Q: A phenylalanine ends the target's chain, right after another. What does a nanobody need to bind there? The target is a bacterial protein, the large polyvalent protein associated domain-containing protein.

Target: MFFGKQGPDPSQPRPDWPWTLSEGGDVLQSFTWETIERGLTELYPDNDSFLILEQKDPKDDKRYWYIQSAIALQGPNKDDYIVGVGWSGETGPVLKERCYHKKDLDTVIDMFRQAFRRRPLDLAGYEDFF

Starting nanobody: QVQLVESGGGLVQAGGSLRLSCAASGITFSPDVMGWYRQAPGKERELVAGIYTDGDSTYYADSVKGRFTISRDNAKNTVYLQMNSLKPEDTAVYYCAARISFRGPREYWGQGTQVTVSS

Here is the predicted structure of the unmutated complex.
Amino acid sequence: MFFGKQGPDPSQPRPDWPWTLSEGGDVLQSFTWETIERGLTELYPDNDSFLILEQKDPKDDKRYWYIQSAIALQGPNKDDYIVGVGWSGETGPVLKERCYHKKDLDTVIDMFRQAFRRRPLDLAGYEDFF
Amino acid sequence: QVQLVESGGGLVQAGGSLRLSCAASGITFSPDVMGWYRQAPGKERELVAGIYTDGDSTYYADSVKGRFTISRDNAKNTVYLQMNSLKPEDTAVYYCAARISFRGPREYWGQGTQVTVSS
């Protein structure tokens, strides 16, 4: 065999990796889209309020992709939604982030919906946070 | 309680150098990433430089490449920004930022330190 050995775009969700959902540190193996949507709408400004929707390669747990959100507690974007997309890069972890005003919650939900459906995400406006 | 404390800002003539430091306290292991942002009056904040804990992966804004160097001392949980060939356009408040874990969406920020470059 030989065809298609370039490999998938690591910045995008993988179609065949299982999802886990972390809600404030609690990891769920079973959940629905409605669980994710409700978690996003219930985010509040607290250290324990965050969501991480993550995939790991079932054959190599060092390979991963995730999307996460919380409300910023400090800094120039205090009270905005932080949305981050991260993955295992060739030279180390990669994380790209964008902040959204609280009035733009529907956009945050749409990013997670697209990810959960394993569709390509548009990362325009997302910046490296190194 | 995680705290970031910046130091090293000040007034310097164009062409001069400054070295900023940012120490993270209240944590038990090195943050996954630390970096520097800046904000000039009337402008949006911009990411200036960033550095990972495990790699030599670094980021620099185009406006500072070749002039600024970020480094870190993981034993001290401290990040440094060496700023050479400073220009008046580099005048801004410089903020240290850190993320303890990539898989946690928590960011931590310093209070900022003023850098003023006179012509």

A: Every structure and outcome here is a model's prediction, plausible but never measured. Numbering runs sequentially along each chain. Each mutant is made from, and compared with, the incumbent, the best design so far.

Q: What does P105D do in CDR3?

A: Predicted binding is weaker. The proline rests against target F50, Q68, S69 and A70, whereas the mutant cannot be placed reliably. Burying a charge there, or losing proline's rigidity, may be costly.

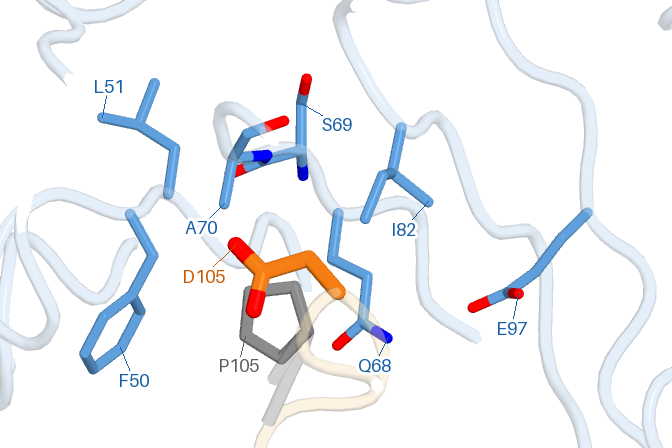
P105D overlaid on the incumbent's pose, with the old side chain gray, the new orange, and target residues including F50, Q68 and A70 blue. Throughout, dashed lines are the polar contacts of just the one model drawn; only those that persist from model to model count as bonds in the text.

Q: And G50W/R103H?

A: A predicted loss, with no dependable pose. In CDR2, G50 grazes target F130; in CDR3, R103 forms a salt bridge with target E54 and lies against Y64 and Y66. Either added bulk or lost charge could be responsible.

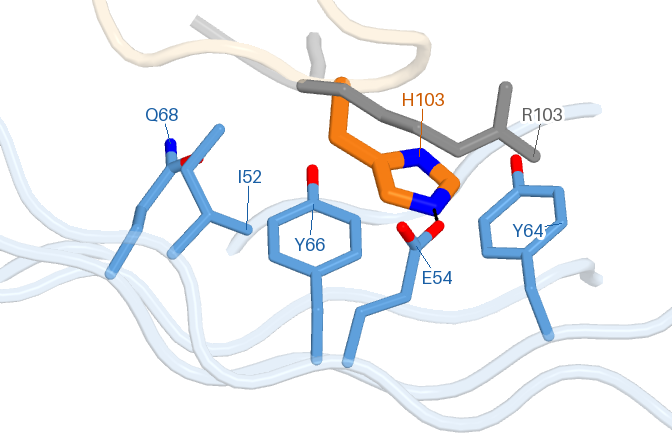
R103H beside target E54, Y64 and Y66.

Q: What about Y59F/R106K?

A: Predicted binding is essentially unchanged. CDR2 position 59 loses its contact with target F130. In CDR3, lysine keeps target N47 but gives up L73 and the hydrogen bond to I71's backbone, so these contacts seem dispensable here.

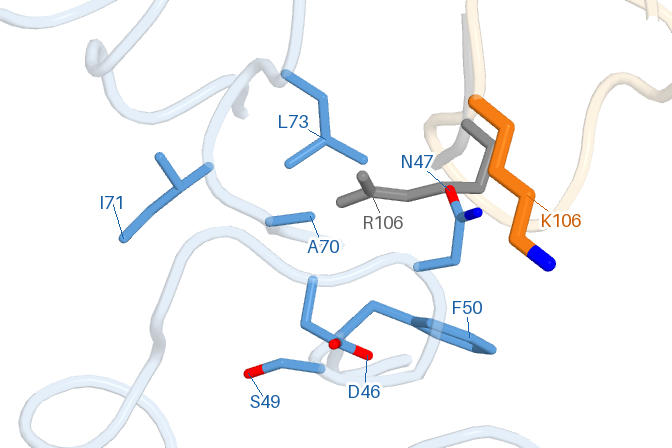
R106K beside target N47, I71 and L73.

Q: How does Y52F fare in CDR2?

A: It is predicted to bind worse. Y52 leans on target F130, and without its hydroxyl the binder's placement becomes uncertain. The contacts don't explain why.

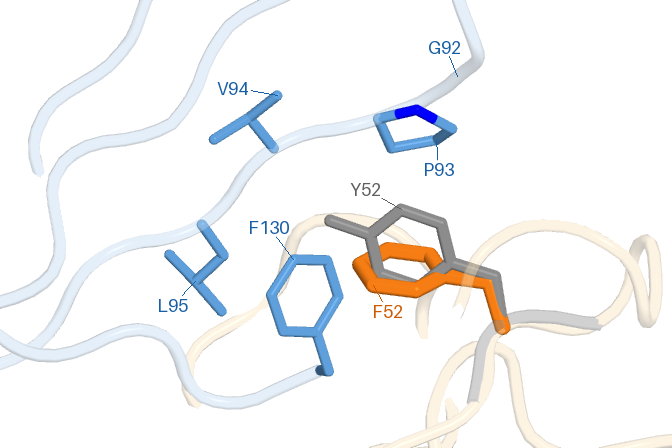
Y52F on the incumbent's pose, near target V94, L95 and F130.

Q: And Y52D/F102G?

A: The predicted effect is negative, and no clear pose emerges. The swaps remove Y52's ring from target F130 and, in CDR3, F102's ring from target P93 and L95. Either loss of hydrophobic surface might matter.

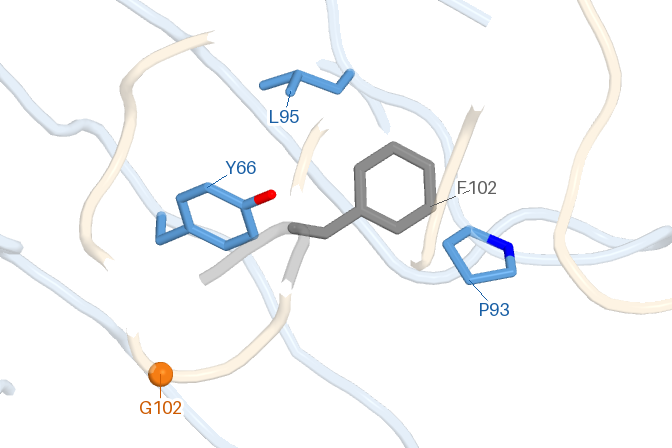
F102G on the incumbent's pose, near target Y66, P93 and L95.

Q: What does S57G change?

A: Predicted binding stays about level. Neither residue at this CDR2 position holds a contact with the target. Elsewhere, binder Y108 reaches target Q74 while binder E107 leaves target F129.

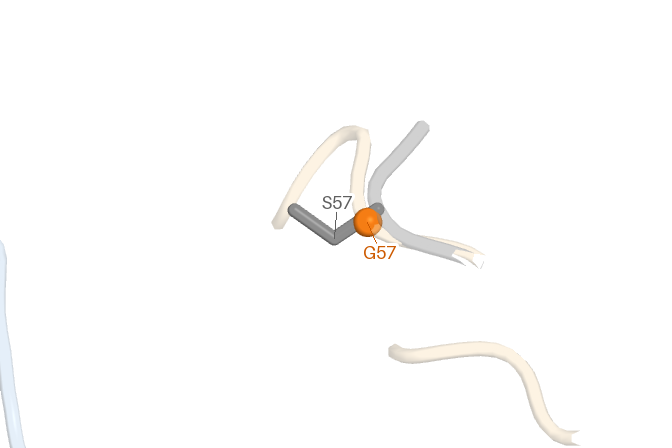
S57G with the old binder overlaid on the new pose, and no target residue near enough to draw.

Q: What about Y52L?

A: There is no real predicted change. Leucine still meets target F130, while CDR3 trades some contacts. An aromatic ring seems unnecessary here, though hydrophobicity alone cannot be the rule, given Y52F.

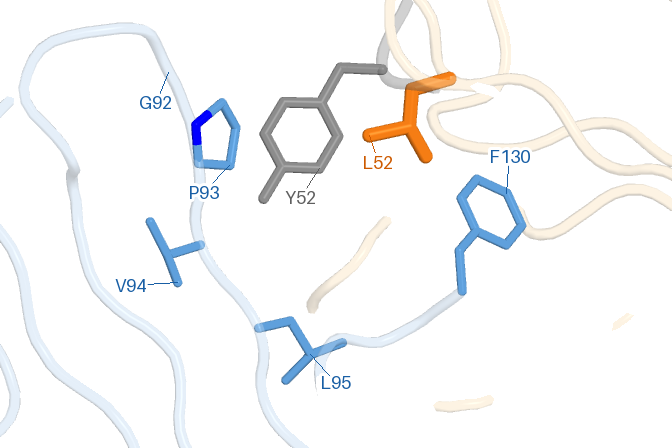
Y52L near target V94, L95 and F130.

Q: And G50R/A98P?

A: Predicted binding is reduced, and the pose is uncertain. G50 only brushes target F130, and CDR3's A98 has no lasting target contact. Arginine may crowd the interface, or proline may distort the loop's base.

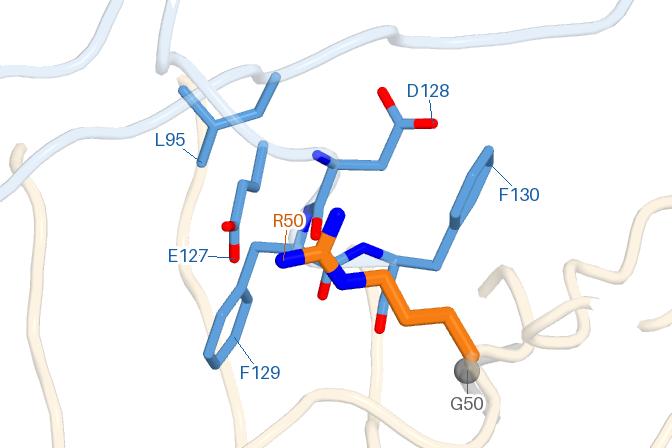
G50R on the incumbent's pose, near target D128, F129 and F130.

Q: What does R106K do alone?

A: It is predicted to bind about as well. Lysine exchanges target I71 and L73 for a hydrogen bond to N47's backbone and a salt bridge with D48. With other contacts shifting too, gains and losses apparently cancel. The starting design remains the incumbent.

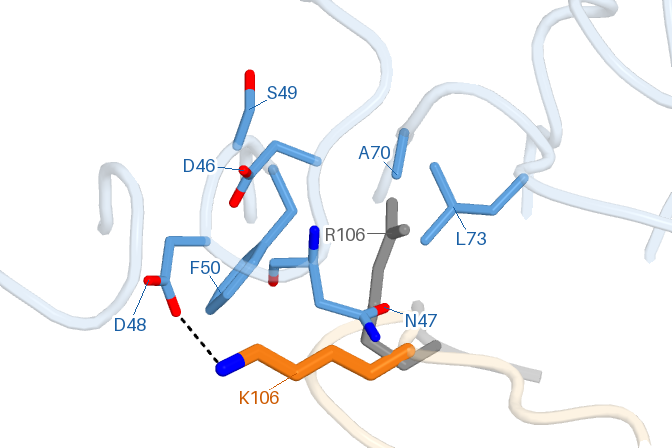
R106K beside target N47, D48 and L73.

Q: How about Y59F/R99Y?

A: A large predicted gain, making this the incumbent. In CDR3, R99's salt bridge with target E97 gives way to a tyrosine hydrogen bond, and the ring lies against target E97, F129 and F130. Binder F59 keeps target F130, while binder F102 leaves target P93 and L95. Tyrosine plausibly suits an acid beside aromatic rings, but neither swap appears alone, so the credit stays with the pair.

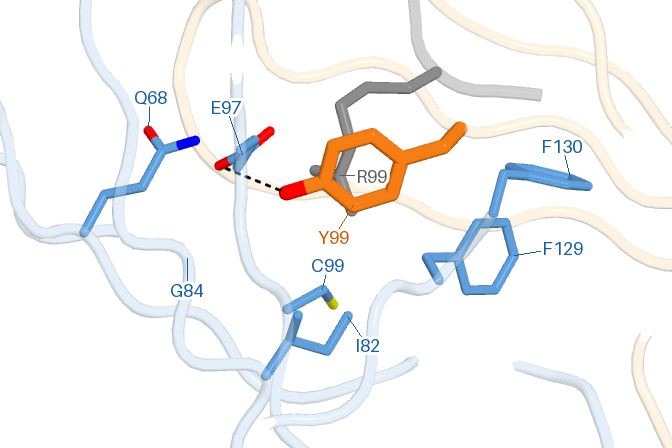
R99Y among target E97, F129 and F130.

Q: From there, what does S57T/R103G do?

A: Predicted binding is much weaker, with no reliable placement. S57 has no stable target contact to lose, whereas R103 now rests on target F50. This mutant alone cannot separate the swaps.

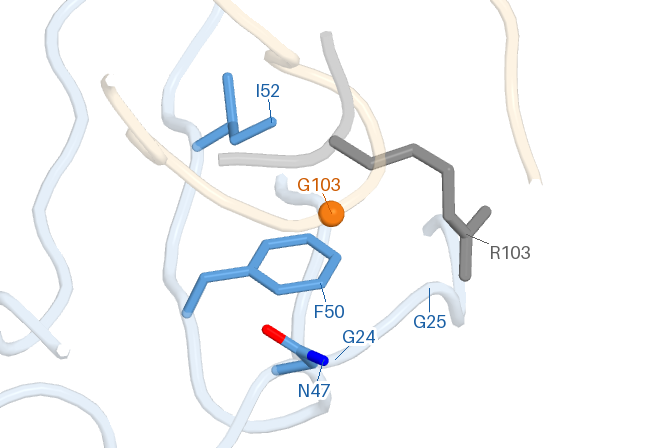
R103G near target N47, F50 and I52.

Q: And R103G by itself?

A: Again a large predicted loss and an unsettled pose, so this swap is sufficient. Glycine removes the side chain covering target F50 and may also loosen CDR3.

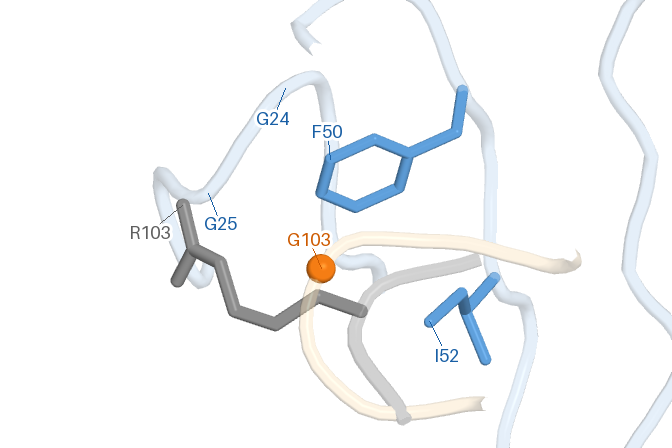
R103G near target F50 and I52.

Q: What about S30N/F59Y?

A: It is predicted to bind far worse, and its position on the target is unclear. CDR1's S30 has no persistent target contact, while F59 touches target F130. The restored hydroxyl may fit poorly in this arrangement, but S30N cannot be excluded.

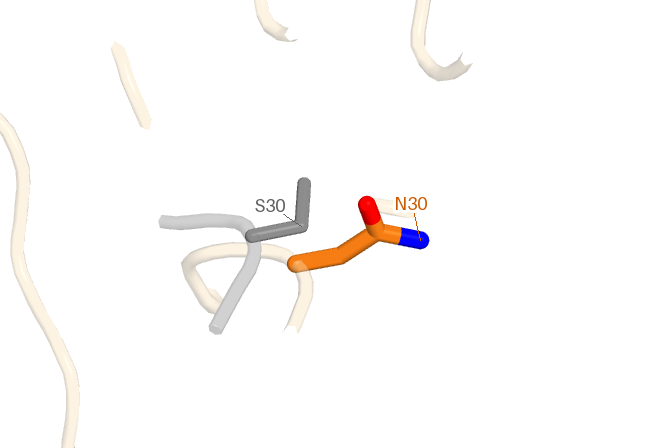
S30N, with no target residue near enough to draw.

Q: What does F102Q do?

A: Predicted binding is improved, and this mutant becomes the incumbent. Neither side chain steadily touches the target, so the effect looks indirect. Binder L47 and F59 gain target F129, and binder Y52 gains target L95, while some other contacts with the terminal phenylalanines lapse.

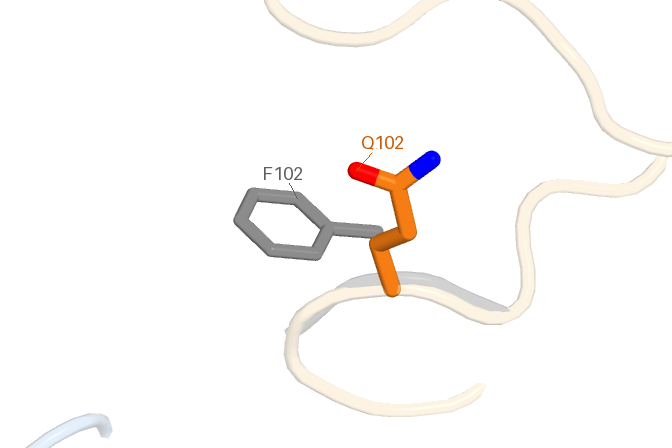
F102Q, with no target residue within drawing range.

Q: And S101N in CDR3?

A: The predicted effect is negative. Serine hydrogen-bonds to target Y66, Q68 and E97 and touches L95. Asparagine keeps only the bonds to Y66 and E97, suggesting it is too large for this polar niche.

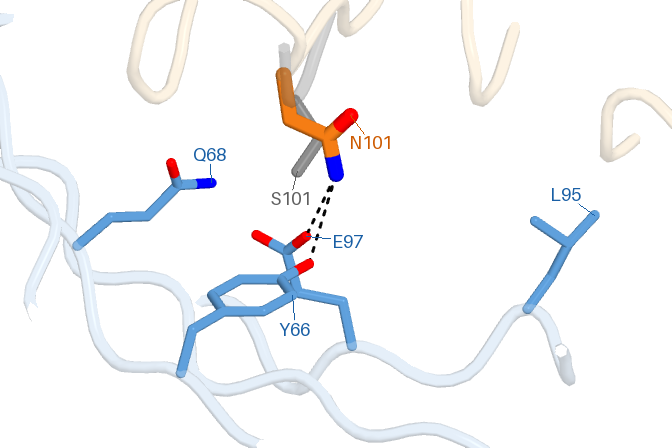
S101N among target Y66, Q68, L95 and E97.

Q: What about S101G?

A: Predicted binding is reduced. Glycine loses the hydrogen bonds and merely grazes target Q68, while binder Y52 and Y99 slip off target L95. Small size without the hydroxyl seems insufficient.

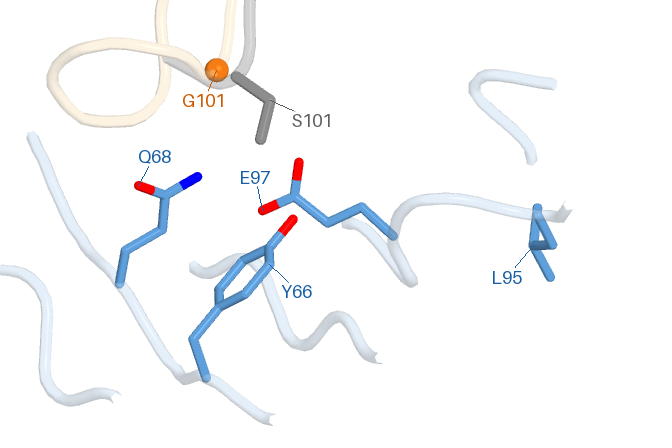
S101G among target Y66, Q68, L95 and E97.

Q: Which design comes out best?

A: The one carrying Y59F/R99Y/F102Q. It is predicted to bind far better than the start, with moderate confidence in its modelled interface.

Final nanobody: QVQLVESGGGLVQAGGSLRLSCAASGITFSPDVMGWYRQAPGKERELVAGIYTDGDSTFYADSVKGRFTISRDNAKNTVYLQMNSLKPEDTAVYYCAAYISQRGPREYWGQGTQVTVSS

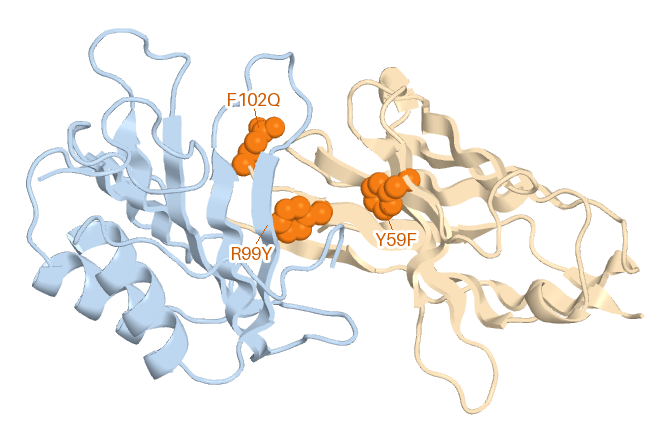
The final complex, target pale blue and binder pale orange, with the Y59F/R99Y/F102Q side chains as orange spheres.

Q: So what does this target want from a binder?

A: The predictions favor hydrophobic cover for target F129 and F130, supplied by binder Y37, L47, F59, A97, Y99 and W109. F59 and Y99 are favored together, with the tyrosine also hydrogen-bonding to target E97.

Along CDR3, they favor a small hydroxyl at 101 for target Y66, Q68 and E97, glutamine over phenylalanine at 102, arginine at 103 against target F50, and proline at 105 against the strand from target Q68 to A70. In the starting design, lysine at 106, leucine at 52 and glycine at 57 are tolerated.

They disfavor aspartate at binder position 105, glycine at 103, asparagine or glycine at 101, and phenylalanine at 52. Bulky residues at binder position 50 also look risky, though they appear only alongside other swaps.